Q: Which surface does this nanobody cover on its target, a cyclophilin-like fold protein from an uncultured Campylobacter species?

The target sequence is MIIAQLNEEKFNITLENNKASAEFLTQLPLELSFSDYVHKEKIAHLEKPLSIKHTNGYAPKIGDFFYYSPWGNIGIFYEKQSPASGLVYLGKVDKKLVEKLKNTNSDFKLKIYELK

The starting nanobody is QVQLQESGGGLVQAGGSLRLSCAASGRTSSIKAMGWFRKAPGKEREFVAAINLKLDYPYYADSVKGRFAFSRDNAKNTVYLQMNSLKPEDTAVYYCVAIKSLGGYLDPPENWDYWGQGTQVTVSS

Backbone model:
Amino acid sequence: MIIAQLNEEKFNITLENNKASAEFLTQLPLELSFSDYVHKEKIAHLEKPLSIKHTNGYAPKIGDFFYYSPWGNIGIFYEKQSPASGLVYLGKVDKKLVEKLKNTNSDFKLKIYELK
Amino acid sequence: QVQLQESGGGLVQAGGSLRLSCAASGRTSSIKAMGWFRKAPGKEREFVAAINLKLDYPYYADSVKGRFAFSRDNAKNTVYLQMNSLKPEDTAVYYCVAIKSLGGYLDPPENWDYWGQGTQVTVSS
């Protein structure tokens, strides 16, 4: 299973069974700096972009773990956001992490790794 | 500071082609993405195409996909927009755009830090 660790706190990420999520899994472990977008998303750039290039996107839900193919970033929706072309669903994060992110007003680092 | 200079606009008949160029100057090492927007009279600024400079593929608006081709020459800090199969509805002022920090979606005009002066493209029927 996938862990997102914020300082000493550990939260589960449940990956979807799809090609993009499987590719993301091969890059773990990662430590990435997250920043805010429009008070709805926490986002971080990957050093190695995923291979998916174009997508019609989808309608995101709170708690979704996603990839945005135009810029090569991952992120977490913590508020309602409009659909966007280029969004790729990767999975869901723990509700406790969503609540933590709503109350985070500065950049932060997450360690993301697989428990084997 | 970054300056963007467009060129290559003009008048062309429907079905024709034009190639736009945009040269970037100044602190170009700070630029993370470049692209094109357009504004037709009475319409909002519309996303056309963009590329993350670290990635090797561009994104296109649906209205131009398959007809327009975005390319770049990193040695010259220049991007190009090859516009083929032009239609009267492609008539607009085309703006070269750039951003120094990736963090949002590509299509809101307000997400782009630098704008060129624009070059007119007019497609006659």

A: It covers a patch of strands and loops around target W71. The binder's CDR3 lies against that tryptophan and reaches target Y37, E41, H45 and Y68, while CDR2 meets the loop carrying target P49, K53 and H54. Numbering runs sequentially along each chain, without an antibody scheme. All structures and binding changes here are computed, with none measured at the bench.

Q: Is the CDR3 swap L106F predicted to bind better or worse than the starting design?

A: Worse. Either residue packs against target P70 and W71 and makes a backbone hydrogen bond to Y68, but binder Y105 loses touch with target Q81. The rigid ring may fit less comfortably than leucine, so the start remains the running best.

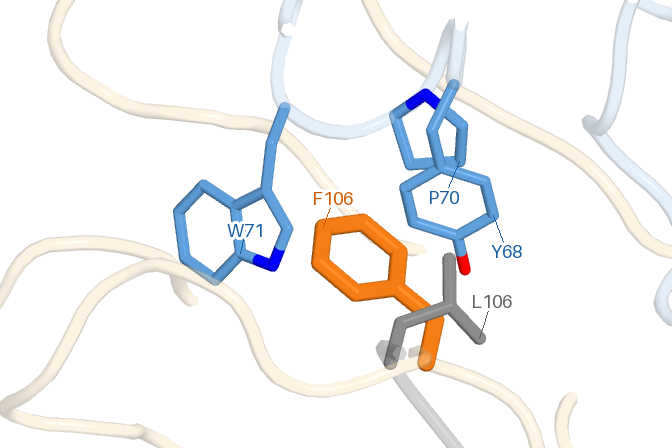
L106F beside target Y68, P70 and W71, with the old side chain gray, the new one orange and target residues blue. Only one of the repeated predictions is pictured each time, with dashes for its possible hydrogen bonds; the text goes by what most predictions agree on, which may be fewer bonds.

Q: Can N52M in CDR2, with L102W, Y105M and N111I in CDR3, be regarded as beneficial?

A: No, the set is predicted to be highly detrimental, and no reliable binding arrangement emerges. It removes the binder side chains that hydrogen-bond to target W71's backbone, E41 and Y37. That could matter, but no single swap can be blamed.

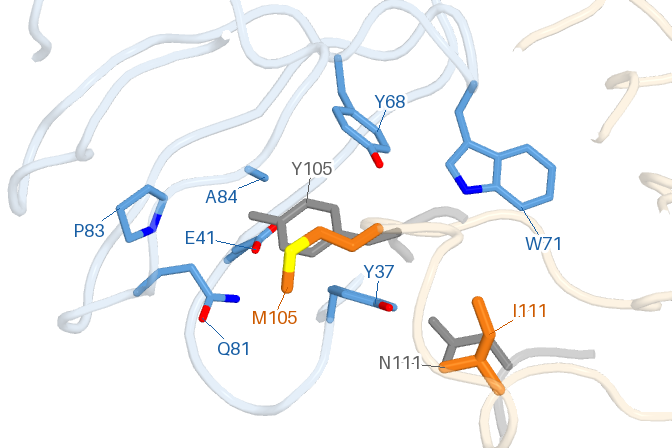
Y105M and N111I near target Y37, E41, Y68 and W71.

Q: Does G103H in CDR3 weaken or strengthen the modelled association?

A: It strengthens it, and this variant becomes the running best. Glycine only grazes target Y37 and I43, whereas histidine rests against Y37 and its backbone hydrogen-bonds to W71. The ring plausibly fills unused space, though CDR2's hydrogen bonds also rearrange and may contribute.

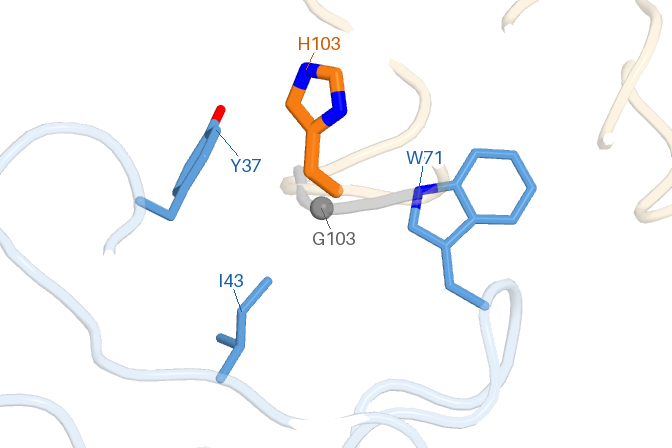
G103H with target Y37, I43 and W71.

Q: Do L102P, G104W, Y105W and L106M, all in CDR3, leave predicted binding better or worse than the running best?

A: Far worse, with no dependable placement on the target. The original stretch makes backbone hydrogen bonds to target H45, W71 and Y68. Proline restricts a backbone and tryptophans need room, so together the swaps may distort this loop.

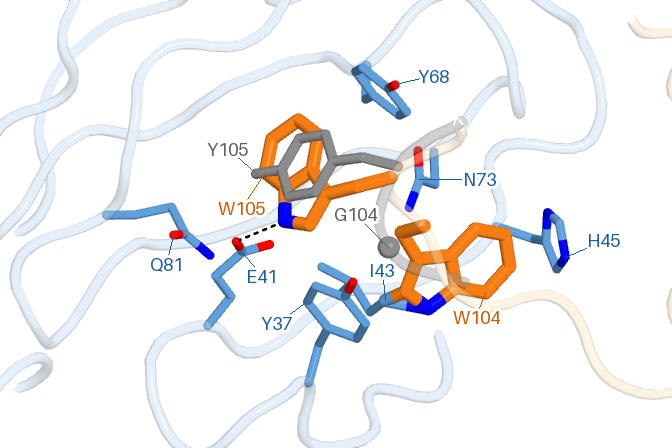
Y105W and G104W among target Y37, E41, H45 and Y68.

Q: With binder H103 in place, is L106F expected to be beneficial?

A: No, it is detrimental here too. Its contacts with target Y68, P70 and W71 persist, while CDR2 trades hydrogen bonds, losing the one from binder K54 to target E47's backbone. The local contacts don't explain the drop, but phenylalanine is now disfavored in both backgrounds.

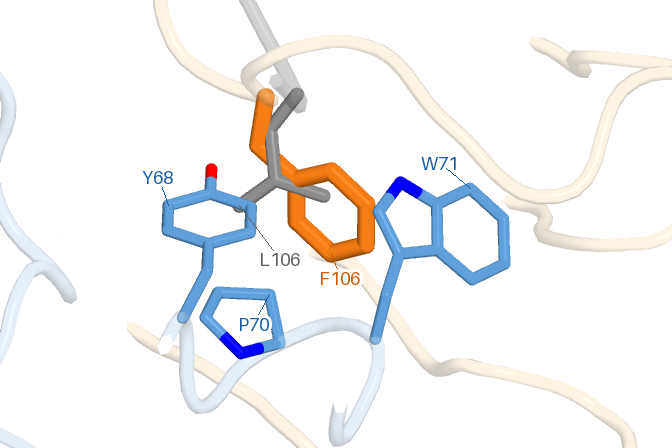
L106F against target Y68, P70 and W71.

Q: Does Y57F in CDR2, with H103F, Y105L and N111M in CDR3, weaken or strengthen the association?

A: It weakens it greatly in the prediction. Binder F57 lacks tyrosine's hydrogen bond to target H54, L105 loses the one to E41, and M111 loses the one to Y37. Binder F103 still lies against target Y37 but gives up its backbone bond to W71. Trading polar groups for hydrophobic ones seems costly, although the individual effects can't be separated.

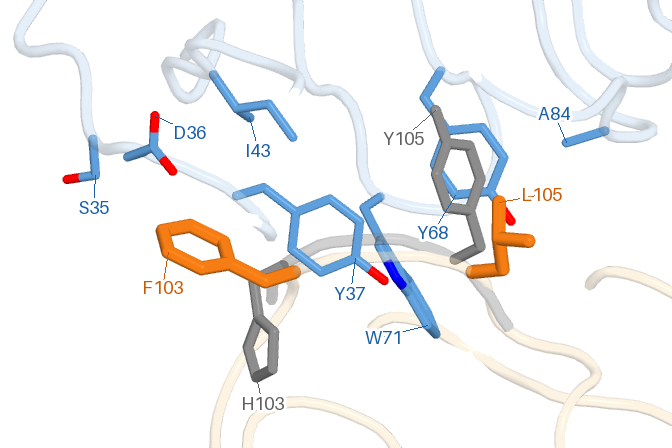
Y105L and H103F near target S35, Y37, Y68 and A84.

Q: Is predicted binding better or worse with L106V?

A: Neither; it looks about equal, so leucine stays. Valine preserves the packing on target P70 and W71 and the backbone bond to Y68. A smaller aliphatic side chain apparently suffices.

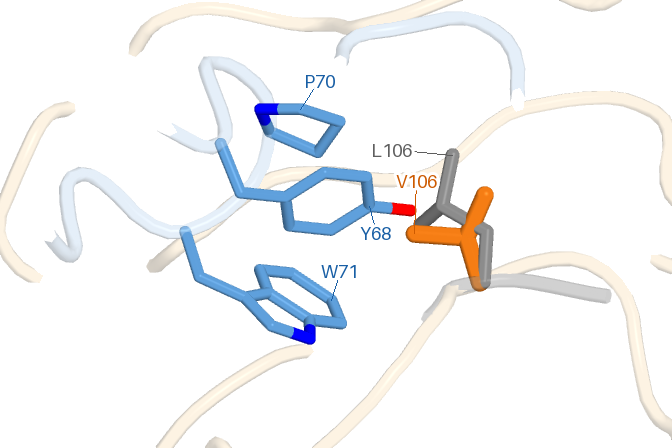
L106V next to target Y68, P70 and W71.

Q: Would A33F in CDR1, Y59Q in CDR2, and L106W and N111M in CDR3 benefit engagement?

A: No, they are predicted to harm it severely, leaving the complex's arrangement uncertain. Binder A33 and L106 both touch target W71, where large rings may crowd each other. Glutamine also replaces the binder tyrosine that lies against target K53 and P70. Any of the swaps could contribute.

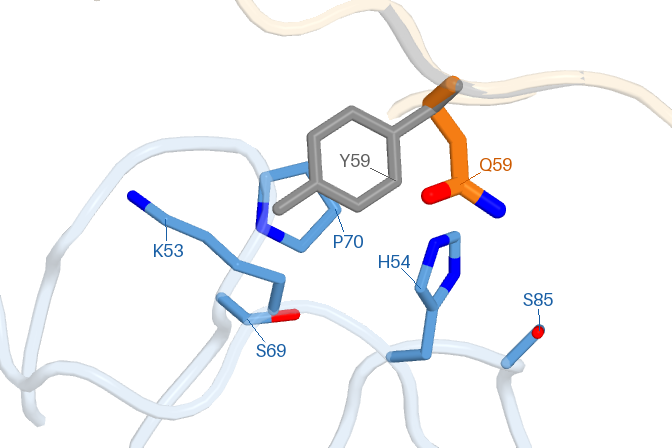
Y59Q laid onto the earlier design's pose, near target K53, H54, S69 and P70.

Q: Does A33R, with N52S, Y57R and Y59F in CDR2, weaken or strengthen the modelled association?

A: It weakens it sharply, and no trustworthy docking results. Binder A33 and N52 sit against target W71, while both tyrosines touch K53 and hydrogen-bond to the target. Adding positive charge near that lysine while removing hydroxyls may be unfavorable, but the cause isn't isolated.

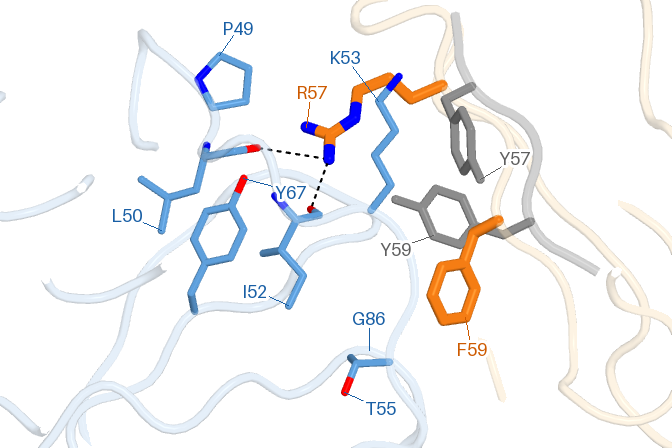
Y59F and Y57R near target P49, I52, K53 and T55.

Q: Does K100R in CDR3 leave binding better or worse?

A: Neither; predicted binding is about equal, and lysine stays. Neither side chain makes lasting contact with the target, and the charge is conserved.

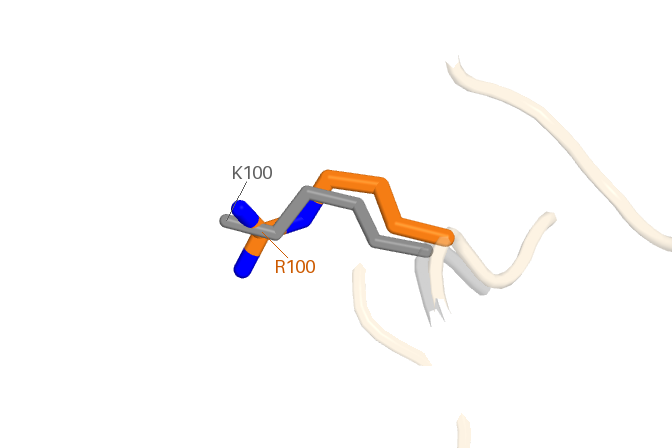
K100R, with no target residue close enough to be drawn.

Q: Can G104R in CDR3 be regarded as beneficial?

A: No, it is predicted to be strongly detrimental. Arginine keeps the backbone bond to target W71 and even adds packing against Y37, while CDR2's contacts shift. Those contacts don't account for so large a loss. The loop may need glycine's small size or backbone freedom.

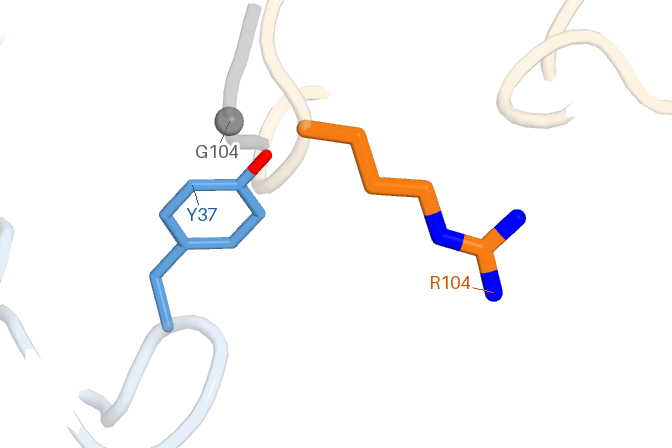
G104R beside target Y37.

Q: Does L102I in CDR3 weaken or strengthen the expected association?

A: It weakens it, so leucine stays. Both isomers pack against target H45 and W71 and keep the backbone bond to H45, which leaves the reason unclear. Isoleucine branches closer to the backbone and may fit this spot less well.

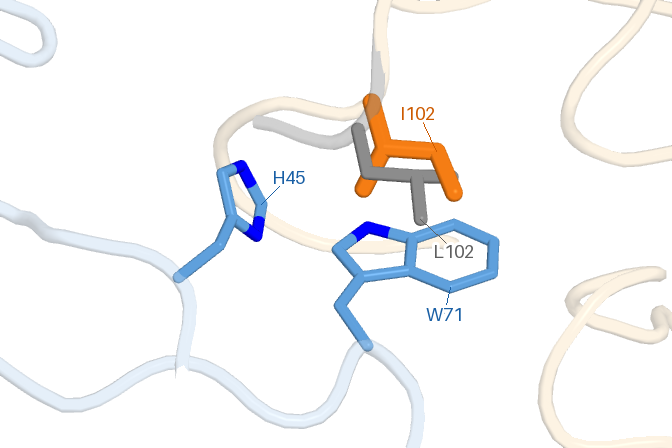
L102I with target H45 and W71.

Q: Is predicted binding better or worse with A33G in CDR1, L55W in CDR2, and L106V and P108V in CDR3?

A: Better, and the whole set joins H103 in the running best. Binder L55 touched target P49, whereas tryptophan spreads across L46, K48, P49 and G72. Binder K54 also gains a salt bridge to target E47. Binder G33 only brushes target W71, V106 retains leucine's contacts, and V108 loses proline's faint touch on Y37. The broad tryptophan ring is a plausible contributor, but it is never tried alone.

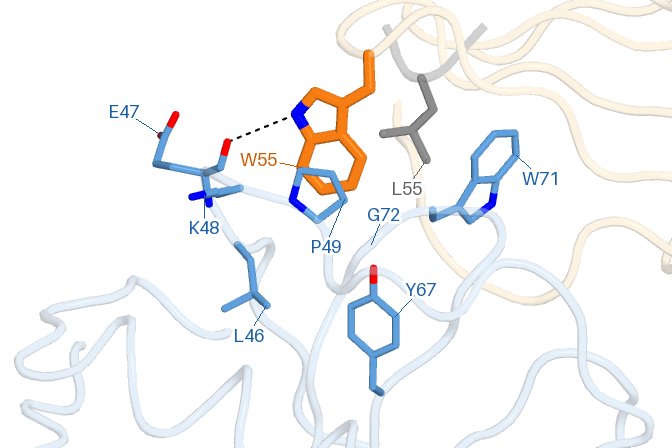
L55W near target L46, K48, P49 and G72.

Q: Are W55H and Y57S in CDR2, with I99P and N111D in CDR3, expected to be beneficial?

A: No, together they are inconsequential, and none is kept. Binder H55 covers less surface but still touches target P49 and hydrogen-bonds to the backbone of L46 and E47. Binder S57 loses target K53, P99 scarcely reaches W71, and D111 keeps the hydrogen bond to Y37 while adding packing there. Gains may offset losses.

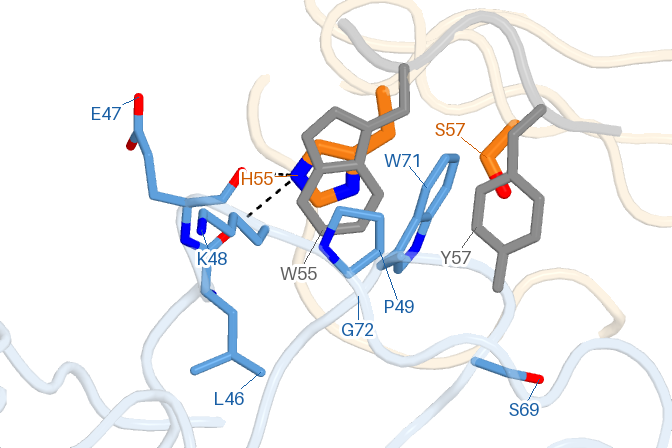
W55H and Y57S near target L46, E47, P49 and S69.

Q: Does Y105W alone weaken or strengthen the modelled association?

A: It weakens it, so tyrosine stays. Tryptophan newly reaches target F77 and Q81, but loses the packing on Y37 and the hydrogen bond to E41. This suggests that tyrosine's shape and hydroxyl matter more than extra bulk.

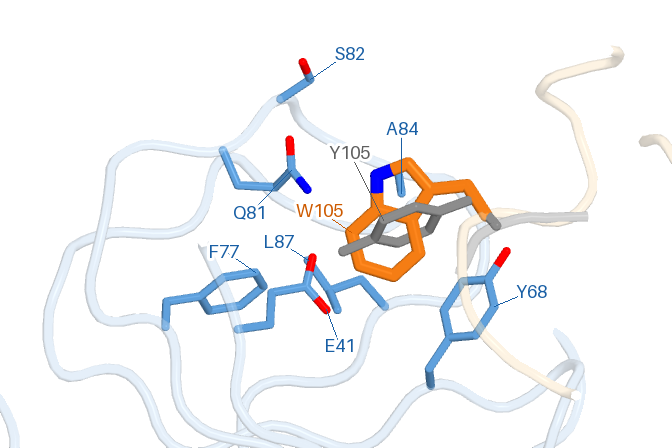
Y105W among target E41, Y68, F77, Q81 and L87.

Q: Which design comes out best overall?

A: The one carrying A33G, L55W, G103H, L106V and P108V. It is predicted to bind far better than the start, with a confidently modelled interface.

Its sequence is QVQLQESGGGLVQAGGSLRLSCAASGRTSSIKGMGWFRKAPGKEREFVAAINLKWDYPYYADSVKGRFAFSRDNAKNTVYLQMNSLKPEDTAVYYCVAIKSLHGYVDVPENWDYWGQGTQVTVSS

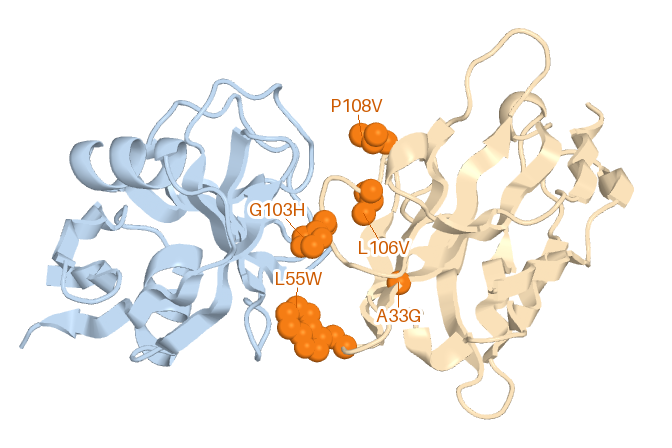
The whole final complex, with the target pale blue, the binder pale orange and side chains that differ from the start as orange spheres.

Q: What does this target want from a binder?

A: The predictions favor a close fit around target W71, supplied by binder N52, I99, L102, V106 and W112, with CDR3 backbone bonds to target H45 and Y68. On the binder, they favor leucine at 102, histidine at 103 against target Y37, glycine at 104, tyrosine at 105 bonding to target E41, and leucine or valine at 106.

With less certainty, since these positions change only in groups, they favor a hydrogen-bonding side chain at binder 111, tyrosine at 59 against target K53 and P70, and tryptophan or perhaps histidine at 55 beside target P49. They argue against isoleucine at binder 102, arginine at 104, tryptophan at 105, phenylalanine at 106, and replacing several polar contacts with hydrophobic ones at once.